# Designing a minibinder against sulfur reduction protein DsrE

A lone tyrosine stands on a strand in the binding site of the target, sulfur reduction protein DsrE. The site also includes a helix that runs from hydrophobic side chains to a glutamine and an arginine.

Target sequence: MPTNGSLQPVILHASDDGSDVERGLRLGKSIESNQQCSDSVFLVINHTAITAAPSIHREDIPAGVGVYACATALSTHKIAQESLDPAIHVVPSGIVFIAEQQRNQAFYIRL

Starting binder, 70 residues: SFFESMEDALRYFQEVLKRKGVPGRFLISLDESIIDEEDMRLLLDYVEREFEDEEIREAFRLFYDMWRRR

A model of the two together, with the target as the first chain:
Amino acid sequence: MPTNGSLQPVILHASDDGSDVERGLRLGKSIESNQQCSDSVFLVINHTAITAAPSIHREDIPAGVGVYACATALSTHKIAQESLDPAIHVVPSGIVFIAEQQRNQAFYIRL
Amino acid sequence: SFFESMEDALRYFQEVLKRKGVPGRFLISLDESIIDEEDMRLLLDYVEREFEDEEIREAFRLFYDMWRRR
């Protein structure tokens, strides 16, 4: 029996292109609405989907969804971290961030 | 080579973590086609830094070595 029905974080991994990111934002909104809790969804963007990061602004990010951009991907695509909306978190590696969250029993969905 | 596939190597690593009582899971699904060399290097650095147990480190190095040779 689950101990309390507590929420585990959900990782939404956008790796291919901007359509993955758009789906991630929509799905993250749906998850947060149905669960009615904050800080339970992490949208991690790496690889070639990183090219969509500059188009994401604070108003695009649903409440309770955190957007995480991979620094190695940003560097590869020559996107200055400082050019991103301050609401976007930058992590040294999206894959390492995912690994860390999976240690904390996060669910993982690749978009 | 000690494993027939990347999936087998990762499974072995997961079993070592389980035996050592490490909570949670670690890379339970890994698509190597979307992991760049720098990301894999950073992941290796993370494992080397965050786990003091040599068996854990060695298990991940086997996975890393197999990934590098593909």
């Amino acid at each position: 029996m689950p101990t309390n029905g507590s929420l585990q974080p959900v990782i939404l991994h956008a790796s291919d292109d901007g359509s993955d990111v758009e789906r991630g934002l929509r799905l993250g909104k749906s998850i947060e609405s149905n669960q009615q809790c904050s800080d339970s969804v992490f949208l991690v963007i790496n690889h070639t989907a990183i090219t969509a990061a500059p188009s994401i602004h604070r108003e695009d990010i649903p409440a309770g969804v955190g957007v995480y951009a991979c620094a190695t991907a940003l560097s590869t695509h020559k996107i200055a971290q400082e050019s991103l909306d301050p609401a976007i978190h930058v992590v040294p590696s999206g894959i390492v961030f995912i690994a860390e969250q999976q240690r904390n029993q996060a669910f993982y969905i690749r978009l | 080579s000690f494993f027939e596939s990347m999936e087998d190597a990762l499974r072995y690593f997961q079993e070592v973590l389980k035996r050592k009582g490490v909570p949670g899971r670690f890379l339970i699904s890994l698509d190597e086609s979307i992991i760049d060399e720098e990301d894999m290097r950073l992941l290796l650095d993370y494992v080397e830094r965050e786990f003091e147990d040599e068996e854990i480190r060695e298990a991940f190095r086997l996975f890393y070595d197999m990934w590098r040779r593909r």

The tyrosine is target Y108, and the helical stretch spans target I95 to R103. The binder meets this surface with helices 2 and 3 and their adjoining loops. All structures and outcomes here come from computation, not experiment. Each mutant is made from the current lead, initially the starting binder, and compared with it.

1. The mutation I34→Y replaces a binder loop residue that rests against target S15, H47 and R110. If it goes ahead, the current lead is predicted to be roughly matched as a binder, so I34 stays. The tyrosine also reaches target H13 and I95 and makes a backbone hydrogen bond to target N46. These added contacts bring no evident benefit.

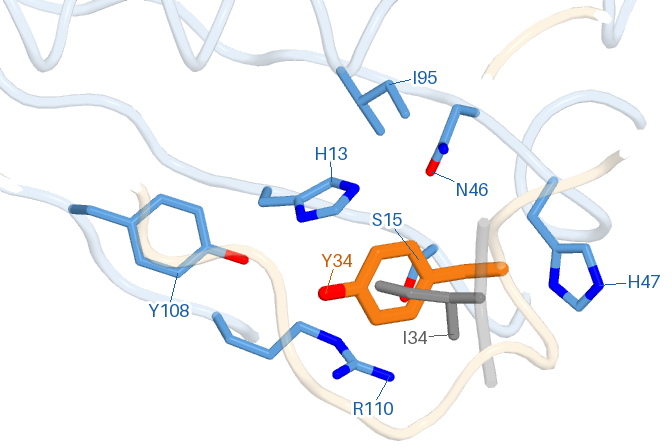
I34→Y is shown near target H13, S15, H47 and R110, with the old side chain gray, the new one orange and target residues blue. These views use one predicted model apiece and draw its polar contacts as dashes; a bond that most other predictions lack is treated as absent in the text.

2. L42→F + L43→I alters neighbors in binder helix 3 that touch target S93 and V96, respectively. The binder carrying both is predicted to underperform the current lead by a wide margin. It has no reliable bound position. A rigid ring or a β-branched side chain may fit poorly here, but their effects cannot be separated.

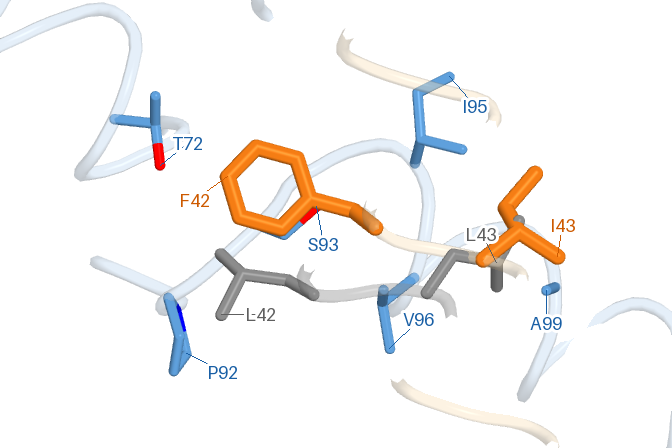
L42→F + L43→I is shown with target P92, S93, I95 and V96.

3. F26→V + L42→R changes a binder loop residue lying on target A99 and the leucine beside target S93. Predicted affinity decreases. The mutant cannot be placed on the target with confidence, so lost hydrophobic contact, through a smaller side chain at 26 or a charged one at 42, is only a possible cause.

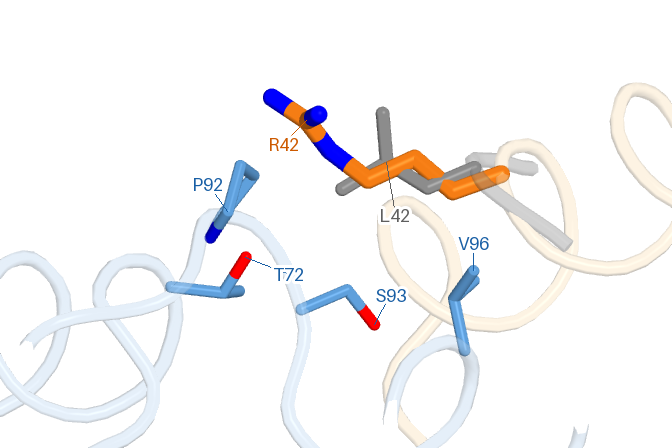
L42→R is shown with target T72, P92, S93 and V96.

4. L42→M + Y46→W changes the same leucine and a helix 3 tyrosine that covers target V96 and E100 and hydrogen-bonds to target R103. The predicted effect on binding is favorable, and this mutant becomes the current lead. Binder M42 touches target P92 as well as S93, while W46 spreads across target V96, A99, E100 and R103 without the old hydrogen bond. Elsewhere, binder F26 gains target Q102 and binder I34 loses target R110. A flexible methionine and a broad indole probably cover the surface better, though neither can be credited alone.

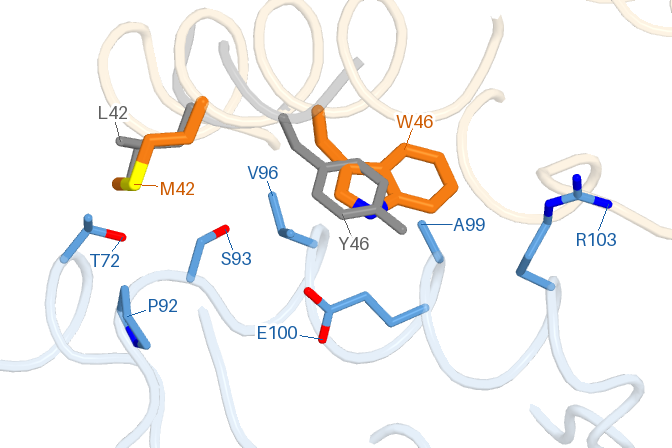
L42→M + Y46→W is shown with target P92, S93, V96, A99, E100 and R103.

5. I34→V + E38→S + M42→I alters binder contacts with target H47, with T72, and with P92 and S93, respectively. Against the current lead, the mutant loses heavily on predicted affinity. No dependable complex emerges. All three side chains have less reach than those they replace, which may leave gaps at the interface.

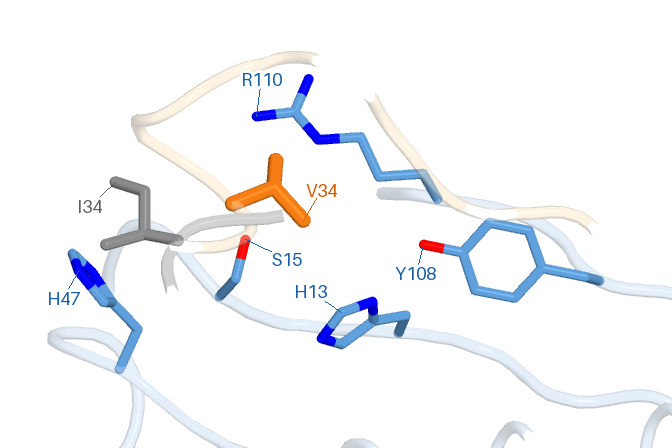
I34→V is shown with target H13, S15, H47 and R110.

6. F26→I replaces the binder loop ring that now lies against target Q102 and R103. With this mutation, the current lead is predicted to be outperformed, and the mutant takes its place. I26 keeps both contacts and adds target A99, while binder P23 reaches target Q105 and binder L43 reaches target I95. A more compact hydrophobic side chain may let the loop settle closer. The similar valine appeared only alongside L42→R, so its own effect is unknown.

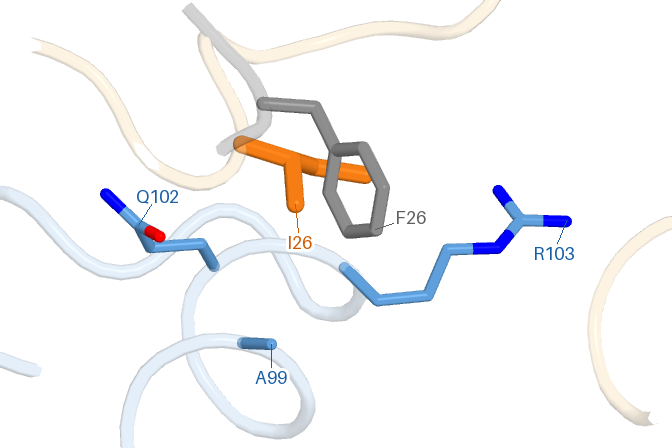
F26→I is shown with target A99, Q102 and R103.

7. In R25→N + L27→G + S29→N, the outgoing R25 and S29 by now only graze target Q102 and R110, respectively. Binder L27 rests on target A99 and makes a backbone hydrogen bond to Q102. The triple mutant outperforms the current lead in modelled binding and is carried forward. All three new residues hydrogen-bond to target Q102, N25 and G27 by backbone bonds, and N29 also leans on target Y108. Binder E32 gains a backbone bond to target R110, although binder D31 loses its salt bridge there and binder I26 and L43 give up target A99 and I95. Glycine's flexibility may help gather polar partners around the glutamine, but the gain belongs to the set.

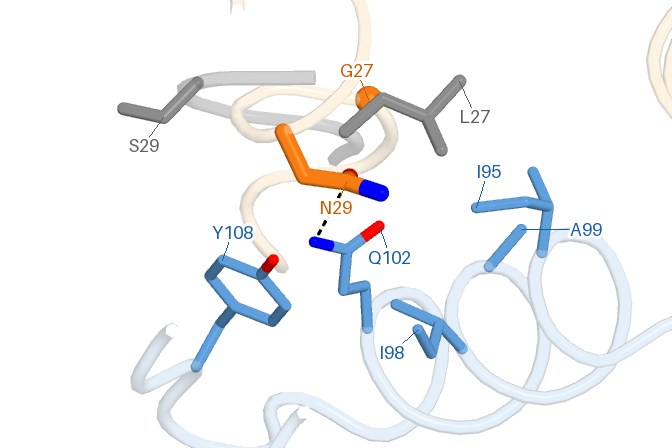
L27→G + S29→N is shown with target I98, A99, Q102 and Y108.

8. D39→E + V47→I + D65→E lengthens a helix 3 aspartate that hydrogen-bonds to target T72 and S93, and changes two residues in binder helices 3 and 4 that lack lasting target contact. Predicted affinity is about maintained, and the current lead stays. E39 bonds to target N46, S93 and the backbone of G94 and I95, but no longer to T72. Binder N25 loses its bond to target Q102, and I47 and E65 remain unengaged. Gains and losses may cancel.

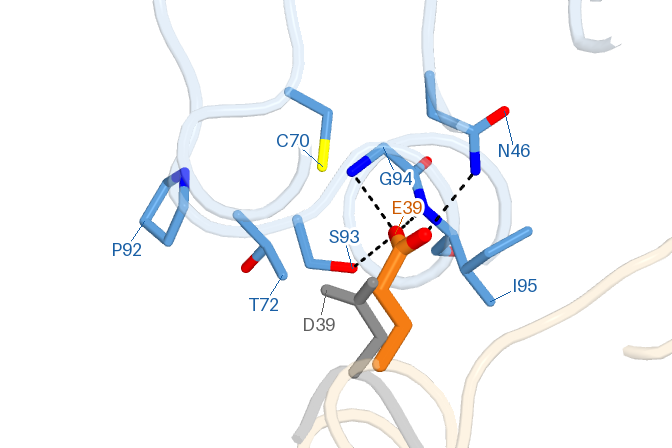
D39→E is shown with target N46, T72, S93, G94 and I95.

9. K18→R + D39→E pairs that mutation beside target T72 and S93 with one in binder helix 1, off the interface. The computed effect on binding is neutral, and neither is kept. E39 forms the same hydrogen bonds, binder N25 again loses its bond to target Q102, and R18 finds no steady partner. Exchanging one positive charge for another there probably matters little.

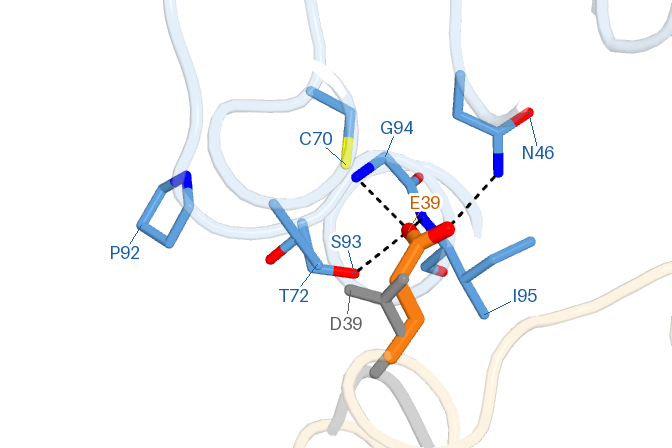
D39→E is shown among target N46, C70, T72 and S93.

10. D39→E alone replaces the binder's hydrogen-bond partner for target T72 and S93. Against the current lead, it roughly ties on predicted affinity and is not adopted. The wider network returns, with packing against target C70 and I95, and this time binder N25 keeps its bond. That loss therefore cannot by itself explain the earlier ties. The site seems to accept either acid.

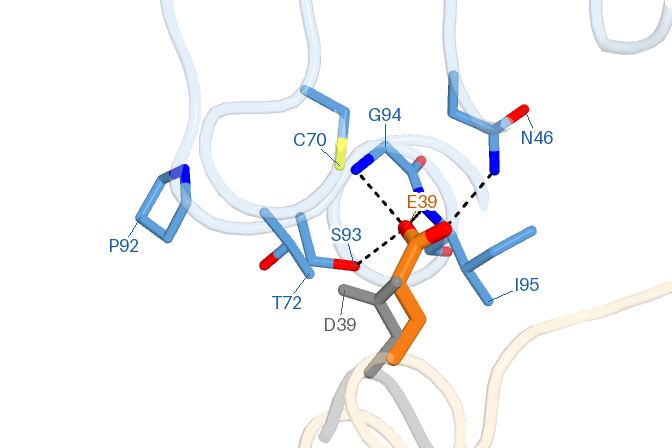
D39→E is shown beside target C70, T72, S93 and I95.

11. E4→S changes a loop residue near the binder's N terminus that has no regular contact with the target. If it is made, the current lead is expected to be about matched in binding, so E4 remains. The serine is equally uninvolved, which likely explains the result.

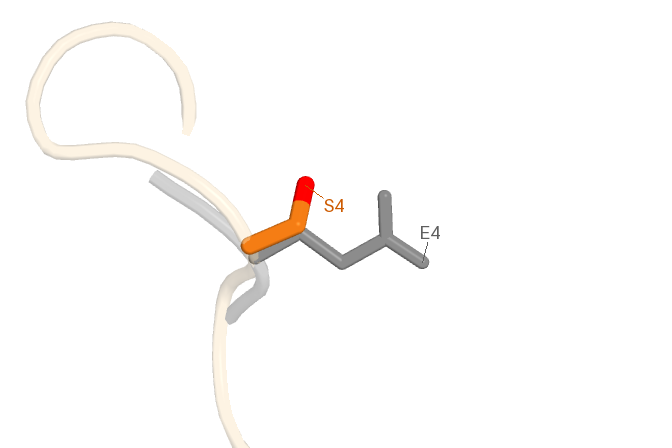
E4→S is shown with no target residue near enough to draw.

12. P23→K + G27→S + N29→Y alters the binder proline on target Q105 and two partners of target Q102, of which N29 also touches Y108. This mutant is predicted to bind far less well than the current lead. K23 and S27 preserve the old contacts, but Y29 lies against target Y108 and R110 with no bond to Q102. Binder N25 and I26 also lose their hold on target Q102, and binder I28 leaves Y108. Disruption around the glutamine plausibly outweighs the contacts gained elsewhere.

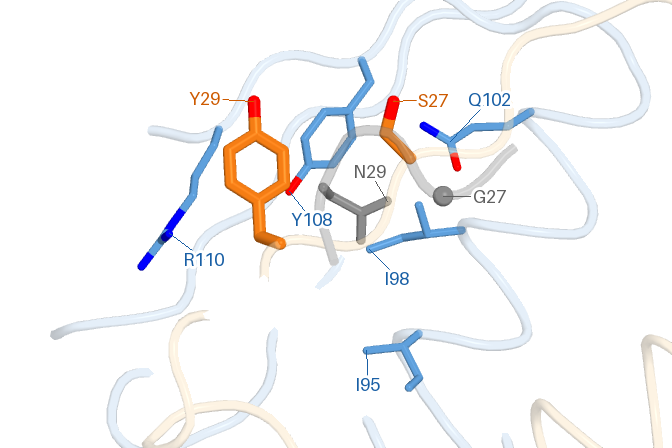
G27→S + N29→Y is shown with target Q102, Y108 and R110.

13. I26→F + N29→S + W46→F restores two starting residues at positions touching target Q102 and shrinks the binder ring that spans target V96 to R103. Predicted affinity falls sharply. F46 touches the same residues as tryptophan, but F26 trades target Q102 for A99, S29 disengages, and binder G27 loses its bond to Q102. The salt bridge from binder D31 to target R110 returns without rescuing the mutant. Losses at the glutamine are again a likely cause, though the smaller ring may contribute.

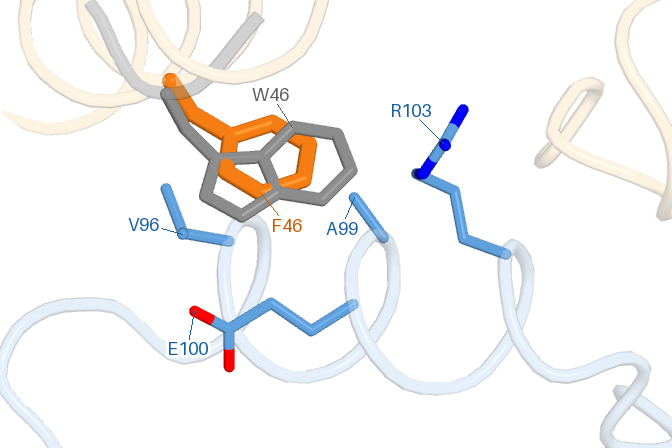
W46→F is shown with target V96, A99, E100 and R103.

14. E38→M + D39→R + F51→V removes both helix 3 acids at target T72 and a binder loop ring resting on target R103. The predicted effect on binding is strongly unfavorable. The bound arrangement becomes uncertain, leaving no contacts to interpret. A long, positive arginine may be ill suited to a site that accepts carboxylates, but any of the three mutations could be responsible.

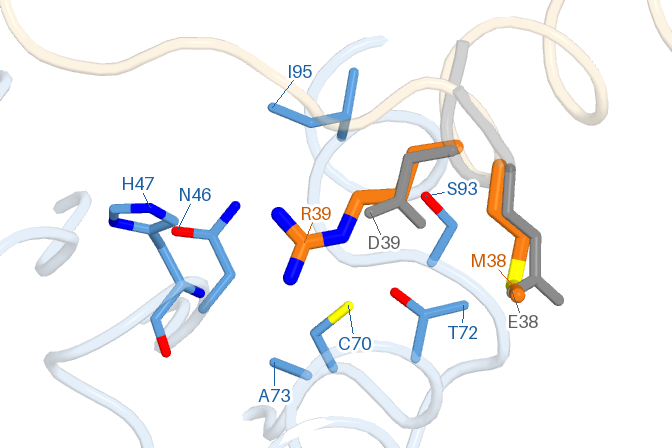
E38→M + D39→R is shown near target N46, T72 and S93, with the mutant laid onto the earlier design's pose.

15. P23→W + E50→D changes the binder proline on target Q105 and a helix 3 glutamate that forms a salt bridge with target R103. Against the current lead, the mutant loses badly on modelled affinity. W23 merely brushes target Q102 and R103, and D50 makes only a backbone hydrogen bond to R103. Binder I26 also loses target R103, and binder N29 its bond to Q102. The shorter acid probably cannot reach the charge, and the tryptophan may displace the loop.

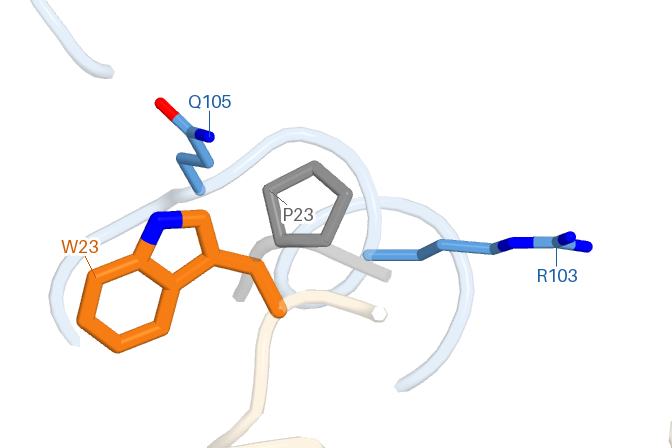
P23→W is shown with target R103 and Q105.

16. I28→V + F51→N alters a binder helix 2 residue lying against target Y108 and the ring on target R103. If both go ahead, the current lead is predicted to remain much the better binder. V28 only skims target Q102 and Y108, and N51 makes no lasting contact. Binder P23 and M42 also lose target Q105 and P92. Reduced nonpolar packing at either mutated position could account for the drop.

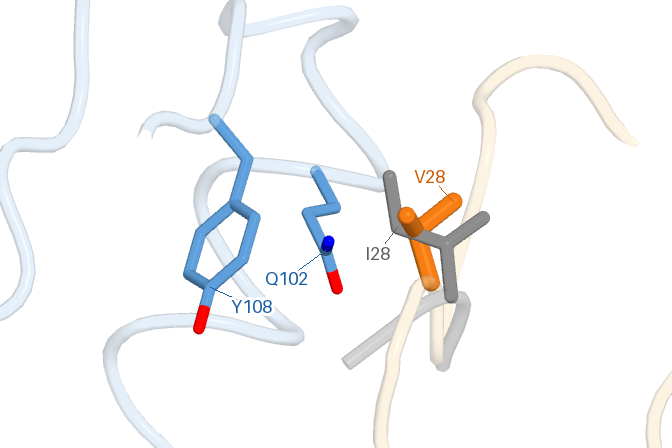
I28→V is shown with target Q102 and Y108.

17. V22→G + D39→E combines the acid exchange at target T72 and S93 with removal of a binder loop side chain that scarcely meets target R103. The mutant falls far short of the current lead in predicted binding. E39 makes its usual bonds and G22 has no steady contact. Binder P23 shifts from target Q105 to R103, while binder N29 and E32 lose their bonds to target Q102 and R110. Since D39→E alone is neutral, V22→G is the likely cause, perhaps because valine holds the loop in shape.

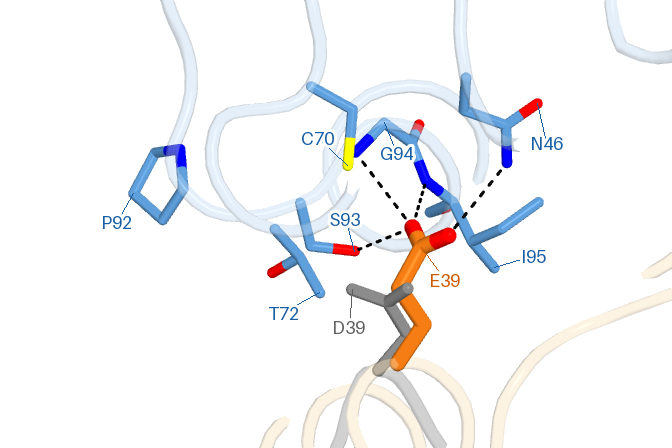
D39→E is shown with target N46, C70, T72, S93 and I95.

The best design overall is mutant 7, which carries R25→N + F26→I + L27→G + S29→N + L42→M + Y46→W. It is predicted to bind far better than the starting binder, and its interface is modelled with confidence.

Final sequence: SFFESMEDALRYFQEVLKRKGVPGNIGINLDESIIDEEDMRMLLDWVEREFEDEEIREAFRLFYDMWRRR

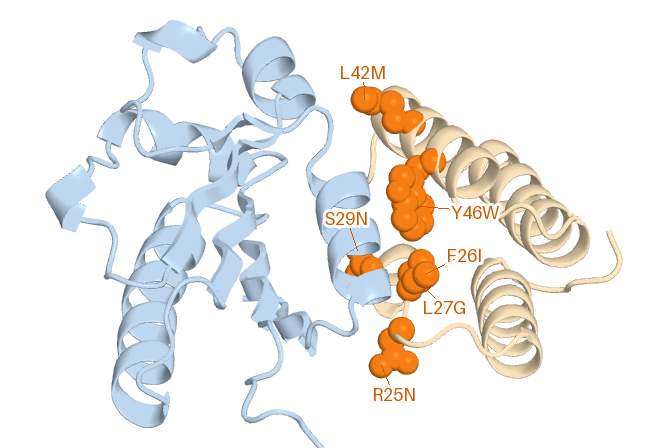
The whole final complex is shown with the target pale blue, the binder pale orange and side chains that differ from the start as orange spheres.

The predictions favor a binder that surrounds target Q102 with hydrogen-bond partners, here N25, G27 and N29, with a compact hydrophobic residue at 26 and isoleucine at 28 against target Y108. Along binder helix 3, they favor either acid at 39 near target T72 and S93, a flexible methionine at 42 over target P92 and S93, leucine at 43 on target V96, and a broad aromatic at 46 across the target helix. Target R103 is served by both a glutamate at binder position 50 and a ring at 51.

The predictions disfavor glycine at binder position 22 and combinations that disturb the network around target Q102, place arginine at 39 or 42, replace P23 with a large residue, or trim the side chains at 28, 50 and 51. Most of these warnings rest on grouped mutations. Extra contacts alone, as with binder Y34 or E39, bring no clear gain in predicted affinity.